A binder at this site on the arylsulfatase regulator from Enterobacteriaceae must handle two kinds of chemistry at once. The largely helical surface mixes methionines and other nonpolar side chains with charged and polar groups, which are costly to take out of water without a partner.

Target sequence: MIDLTAEQRQLAKIVHDYASRFPQTADGDAQLLQGCYDYMDAFKRGMDSTSKVQMDYICLQYPGYFRFAKWMERLAQGIADGVIGVPKDH

The starting minibinder, 69 residues long: GLSPEEIEKKETKVEKKKLKKIKKYLEKNSNDPKAKELIEEIDELLEKEPVTGLMVSGIFFEVVWYLIQ

In silico complex, binder last:
């Protein structure tokens, strides 16, 4: 059994619960995208604090976490293609 | 069908195309030390074979994280 700290479980659950609110449809994906910025800190802290083995376990136990990660790839591509705007610090 | 080796090559080509796009974006729009660090990580991935979507998911998140700060 992979052992996670309470903080690691909490961070994984926060991201998972968020991503799981939305159906896996184009409309659900668009809604996920609109709110995802509020959950990126939890996602980052989770990534920075987990080993590769722990991350594989998290993606199995919390499939919404993996969905969020795939959305980050899609978001990055949309930005690079010029179809998604980047909020600037000004 | 495609052999496992052909599937790996196609996936590598797709992922490297995505990496090259985000690299160009960073080069055009950012010039600070963090952007240069991300570009170096992307360059390291571009030299690997095979490259899968799972291997690159972290760098795409780190780029988004950087851009929204």

All structures and binding effects described here are computed predictions, and none has been measured. Each design makes replacements in the best binder so far, called the reference, and is compared with it.

## Design 1: Y25M

With Y25M, predicted affinity falls sharply. Tyr25, in the binder's first helix, rests against target Ile79 and Ala80. Flexible methionine may be a poor substitute for that flat ring, although the variant has no reliable bound structure to inspect.

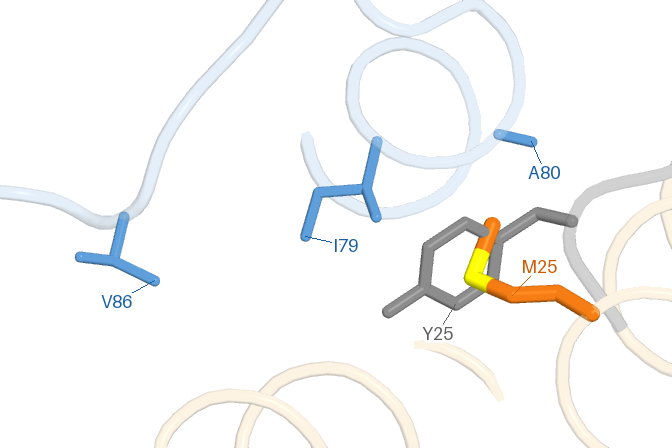
Y25M, with the old side chain in gray, the new one in orange, and target Ile79, Ala80 and Val86 in blue. Throughout, dashed lines are the polar contacts of just the one model drawn; a bond that most other predictions lack is treated as absent in the text.

## Design 2: K18L and I22A

The first-helix pair K18L and I22A scores far below the reference. Binder Lys18 forms a salt bridge with target Glu73 and a backbone hydrogen bond with Gln77, while binder Ile22 touches target Ala76. The variant gives up both charge and bulk, and cannot be placed with confidence. Either loss could be responsible.

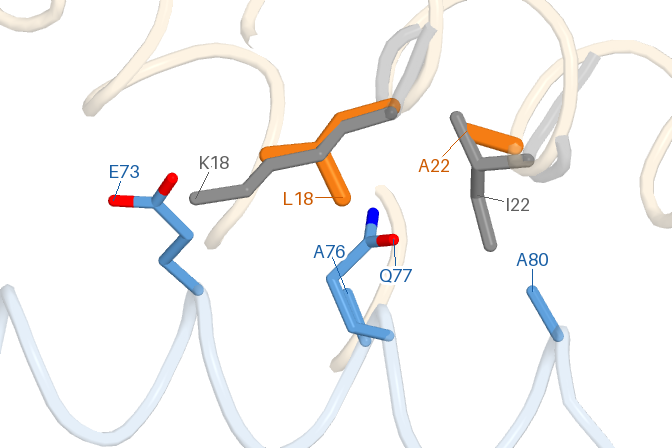
K18L and I22A overlaid on the reference pose, near target Glu73, Ala76 and Gln77.

## Design 3: F61V and W65V

A binder carrying F61V and W65V is much less likely to bind, by the model. In its third helix, Phe61 contacts target Met40, Phe43, Lys44, Met47 and Met72, and Trp65 covers target Met40, Asp41 and Lys44. No dependable complex emerges, probably because two short valines cannot fill the space of two aromatic side chains.

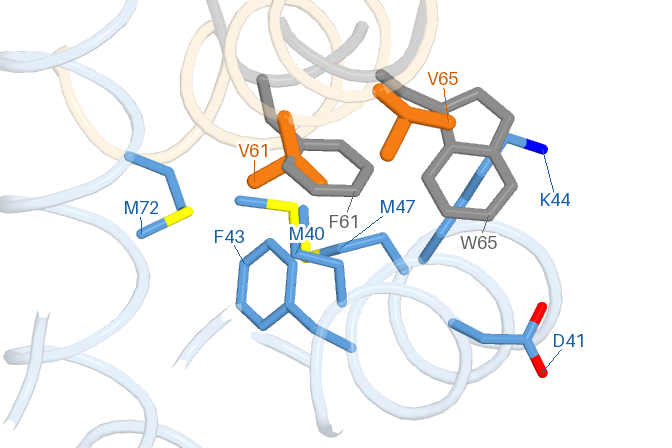
F61V and W65V beside target Met40, Phe43, Lys44, Met47 and Met72.

## Design 4: Y25W and G58A

Combining Y25W with G58A makes predicted affinity fall steeply. The first enlarges the ring facing target Ile79 and Ala80, and the second adds a methyl group where the third helix only grazes target Met47. The binding mode becomes uncertain, leaving the two effects unresolved.

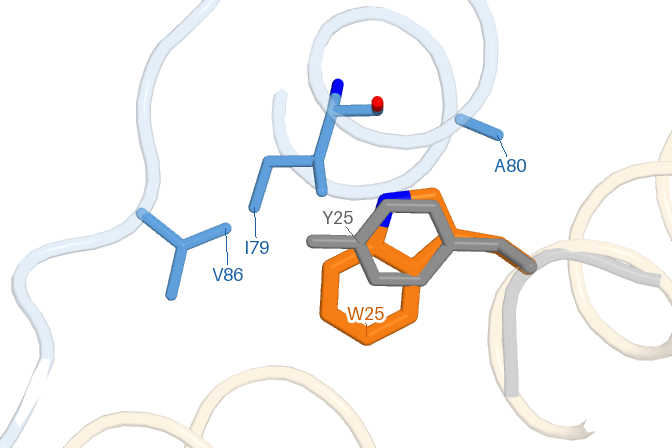
Y25W overlaid on the reference pose, near target Ile79, Ala80 and Val86.

## Design 5: K18L

On its own, K18L scores far below the reference. Leucine cannot reproduce the lysine's salt bridge to target Glu73, a plausible reason why the model finds no convincing placement. This replacement is therefore damaging even without I22A.

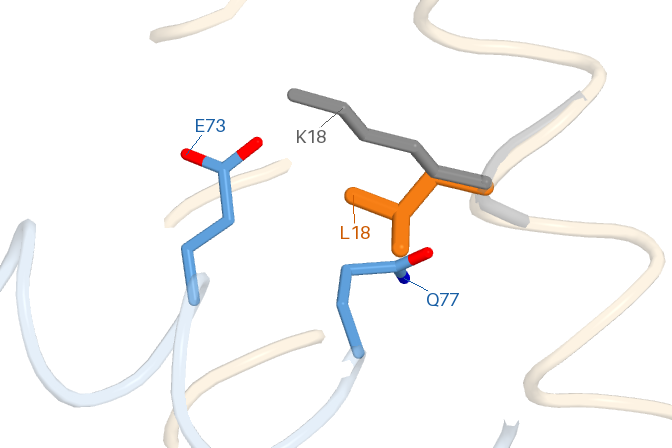
K18L superimposed on the reference pose, with target Glu73 and Gln77.

## Design 6: K21T and I22K

Predicted affinity falls a long way with K21T and I22K. Binder Lys21 lies against target Ala80 and pairs with Asp81. Threonine removes that charge, while the new lysine puts one where Ile22 meets nonpolar target Ala76. Both could hurt, but the complex is too uncertain to tell.

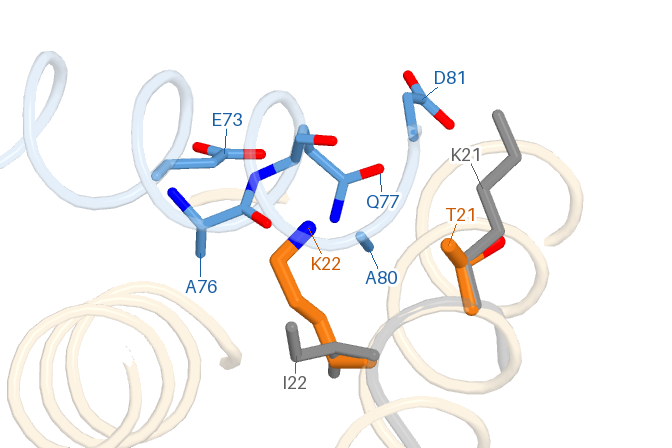
K21T and I22K overlaid on the reference pose, near target Ala76, Ala80 and Asp81.

## Design 7: S57I and F60N

With S57I and F60N in the third helix, predicted affinity rises. Binder Ser57 has no steady partner, whereas isoleucine reaches target Phe66 and Ala69. Binder Phe60 lies on target Glu73 and Ala76; asparagine gives up the alanine contact but hydrogen bonds to the glutamate. Each new side chain seems suited to its surroundings, though neither is tested alone.

Elsewhere, binder Ile22 and Leu54 gain contacts with target Gln77 and Cys59, respectively, and binder Lys18 approaches the like charge of target Lys70. This design becomes the reference.

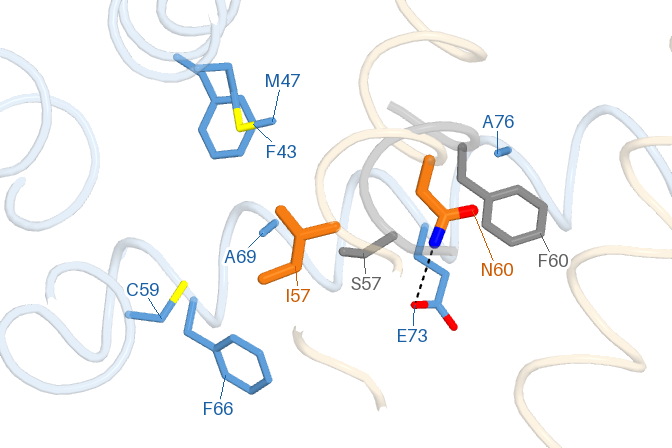
S57I and F60N with target Phe66, Ala69, Glu73 and Ala76.

## Design 8: L67E

By the model, L67E makes binding far less likely. Leu67, near the end of the binder's third helix, sits against target Ile79. Burying a carboxylate there would probably be costly, and no well-defined complex is predicted.

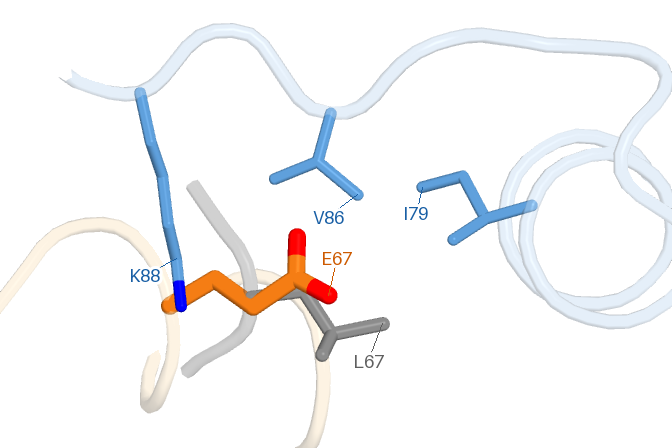
L67E superimposed on the reference pose, near target Ile79, Val86 and Lys88.

## Design 9: G58D

G58D leaves predicted affinity about unchanged. Aspartate makes fuller contact with target Met47 than glycine does, but the cost of placing a charge against methionine may cancel the gain. The reference keeps glycine.

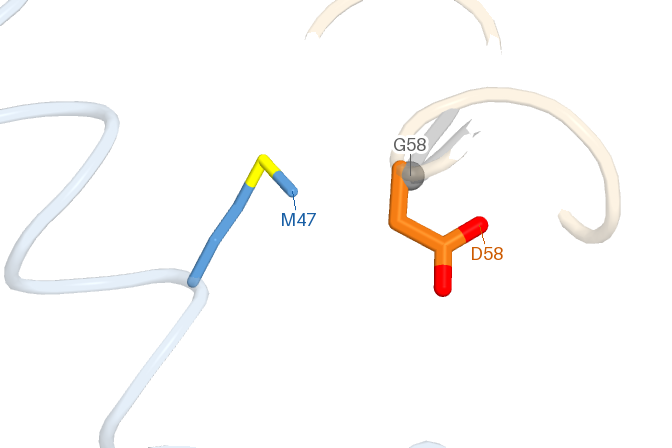
G58D beside target Met47.

## Design 10: I22L and E62M

Together, I22L and E62M score above the reference. Leucine keeps the contact with target Ala76 and drops the one with Gln77. Glu62, in the binder's third helix, forms a salt bridge with target Lys44 but also sits near negatively charged Asp48. Methionine instead lies along target Lys44 and Met47, so added packing and relief from repulsion may outweigh the lost bridge.

Binder Asn60 also gains contact with target Ala76 and a hydrogen bond to Gln77. The credit belongs to the pair, and both replacements are carried forward.

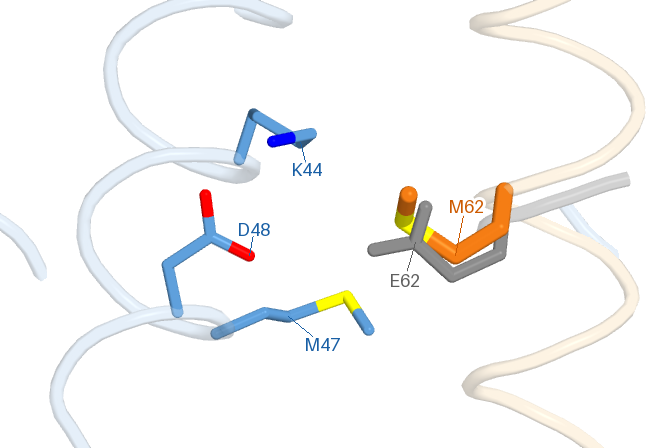
E62M with target Lys44, Met47 and Asp48.

## Design 11: I68E

I68E brings a large fall in predicted affinity. Ile68, at the binder's C-terminal end, nestles among target Tyr37, Met40 and Pro87. These largely nonpolar neighbors presumably offer a glutamate little in exchange for water, and the variant has no trustworthy placement.

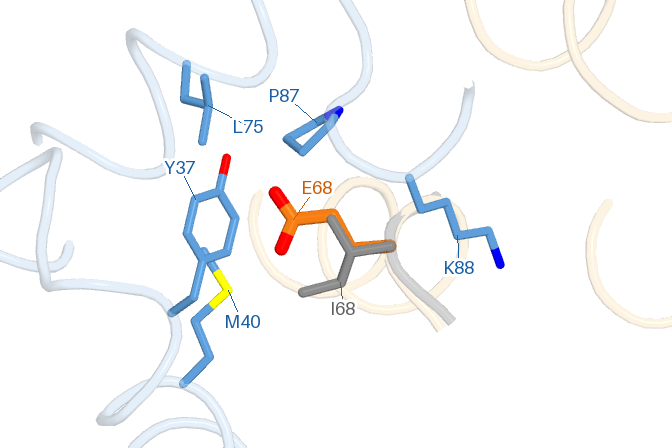
I68E overlaid on the reference pose, near target Tyr37, Met40 and Pro87.

## Design 12: Y25W

Made alone, Y25W scores far below the reference. Tryptophan retains target Ile79 and Ala80 and adds Val86. However, binder Leu67 loses its own contact with Val86, and target Glu73 loses both packing against binder Lys18 and the hydrogen bond from binder Asn60. The larger ring appears to gain locally while disturbing the wider fit.

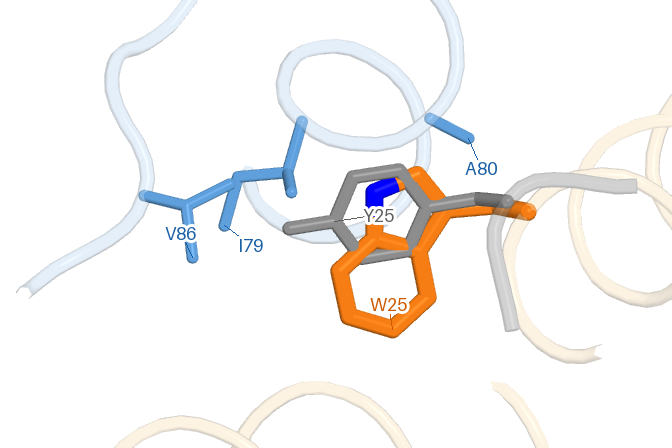
Y25W beside target Ile79, Ala80 and Val86.

## Design 13: L54A

After L54A, the design is much less likely to bind, by the model. Leu54, in the binder's third helix, touches target Asp56 and Phe66, whereas alanine holds no lasting contact. Binder Asn60 also loses its hydrogen bonds to target Glu73 and Gln77 and its contact with Ala76, suggesting that the leucine helps seat the helix.

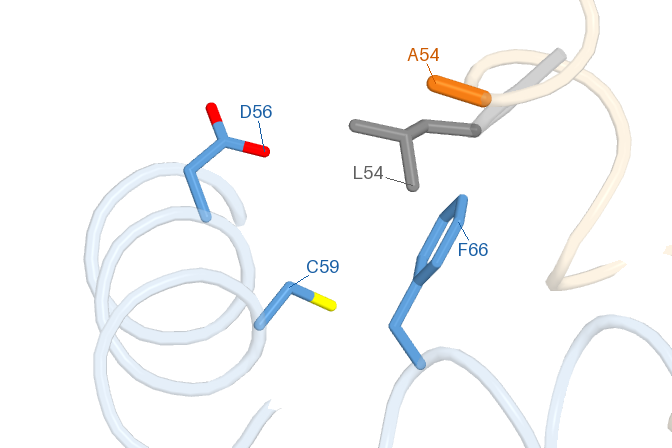
L54A with target Asp56, Cys59 and Phe66.

## Design 14: K21R and N60R

Predicted affinity falls heavily when K21R is paired with N60R. The first preserves the charge facing target Asp81. The second puts a long side chain where compact asparagine hydrogen bonds to target Glu73 and Gln77. Crowding is possible, but without a credible complex neither replacement can be singled out.

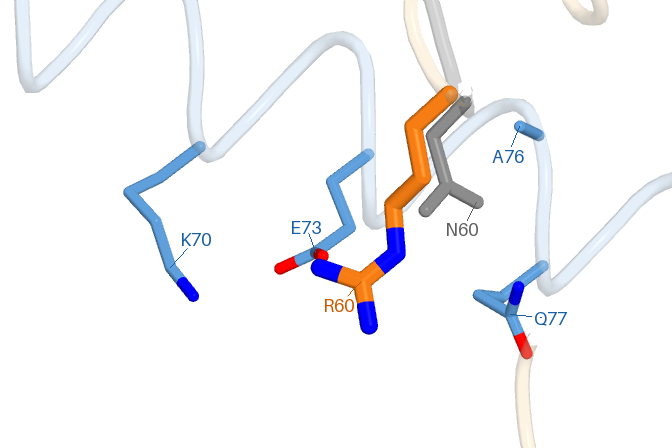
N60R superimposed on the reference pose, near target Lys70, Glu73, Ala76 and Gln77.

## Design 15: E15Y and N60L

The design with E15Y and N60L scores far below the reference. Tyrosine removes a first-helix negative charge near target Glu73, while leucine cannot make asparagine's hydrogen bonds to target Glu73 and Gln77. Losing those bonds may outweigh any relief, or the tyrosine may itself fit badly; the predicted placement is too doubtful to decide.

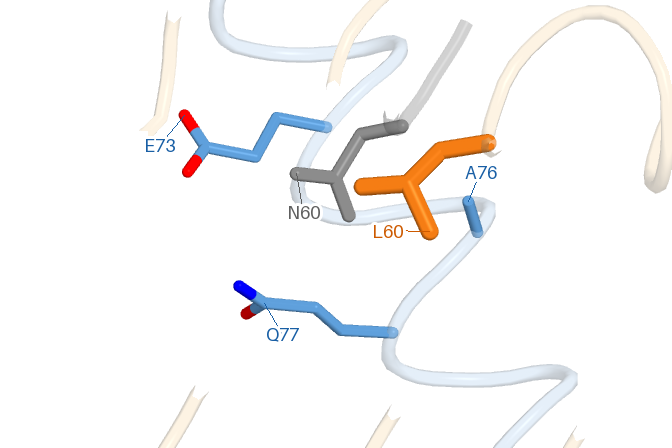
N60L beside target Glu73, Ala76 and Gln77.

## Design 16: G58V

Predicted affinity rises with G58V. Where glycine only brushes target Met47, valine engages both Met47 and Met55. Binder Leu54 also gains target Met55, although binder Ile68 loses target Pro87. Given the neutral result with aspartate, nonpolar bulk seems to be what helps; alanine appears only alongside Y25W and cannot be judged separately. G58V is kept.

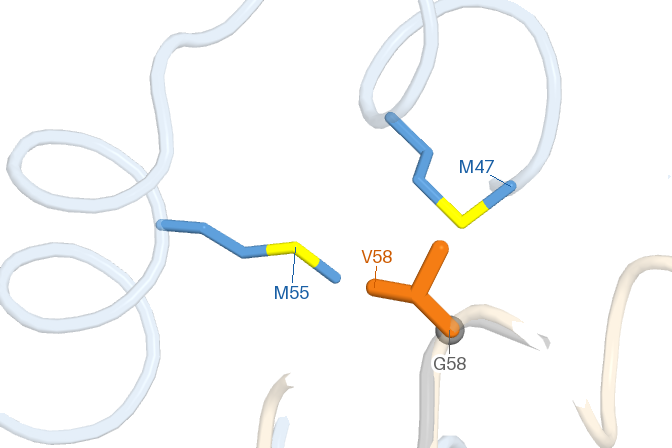
G58V with target Met47 and Met55.

## What the predictions favor

Design 16 is the best overall. It carries I22L, S57I, G58V, F60N and E62M, scores far above the starting binder, and has a confidently predicted interface.

Its sequence: GLSPEEIEKKETKVEKKKLKKLKKYLEKNSNDPKAKELIEEIDELLEKEPVTGLMVIVINFMVVWYLIQ

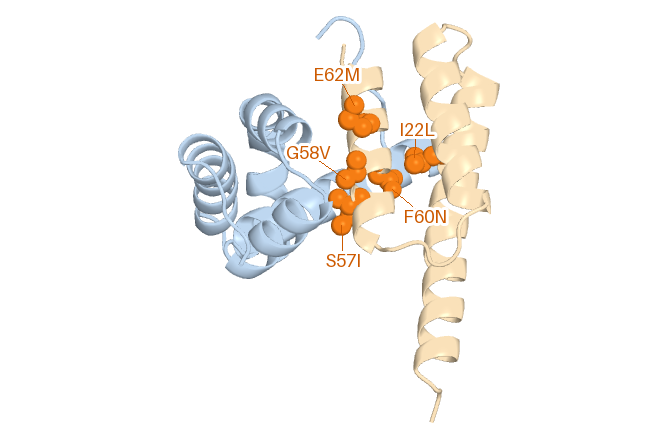
The whole final complex, with the target in pale blue, the binder in pale orange, and side chains that differ from the start as orange spheres.

The predictions favor a broad nonpolar face on the binder's third helix. Aromatic Phe61 and Trp65, tested only as a pair, join Val64 around target Met40. Leu54, Val58 and Met62 extend the face across target Met55 and Met47, and Ile57 meets target Ala69 and Lys70. At the far end, Leu67 and Ile68 supply aliphatic contacts to target Ile79 and Tyr37. The polar exception is compact Asn60, which in the final complex lies against target Glu73 and hydrogen bonds to Gln77.

On the first helix, the favored arrangement pairs Lys18 and Lys21 with target Glu73 and Asp81, sets Leu22 on target Ala76, and lays Tyr25 over target Ile79 and Ala80.

The predictions argue against glutamate at binder positions 67 and 68, leucine at 18, alanine at 54, and methionine or tryptophan at 25. With less certainty, because the replacements come in pairs, they also discourage shrinking the aromatics at 61 and 65, or placing arginine or leucine at 60.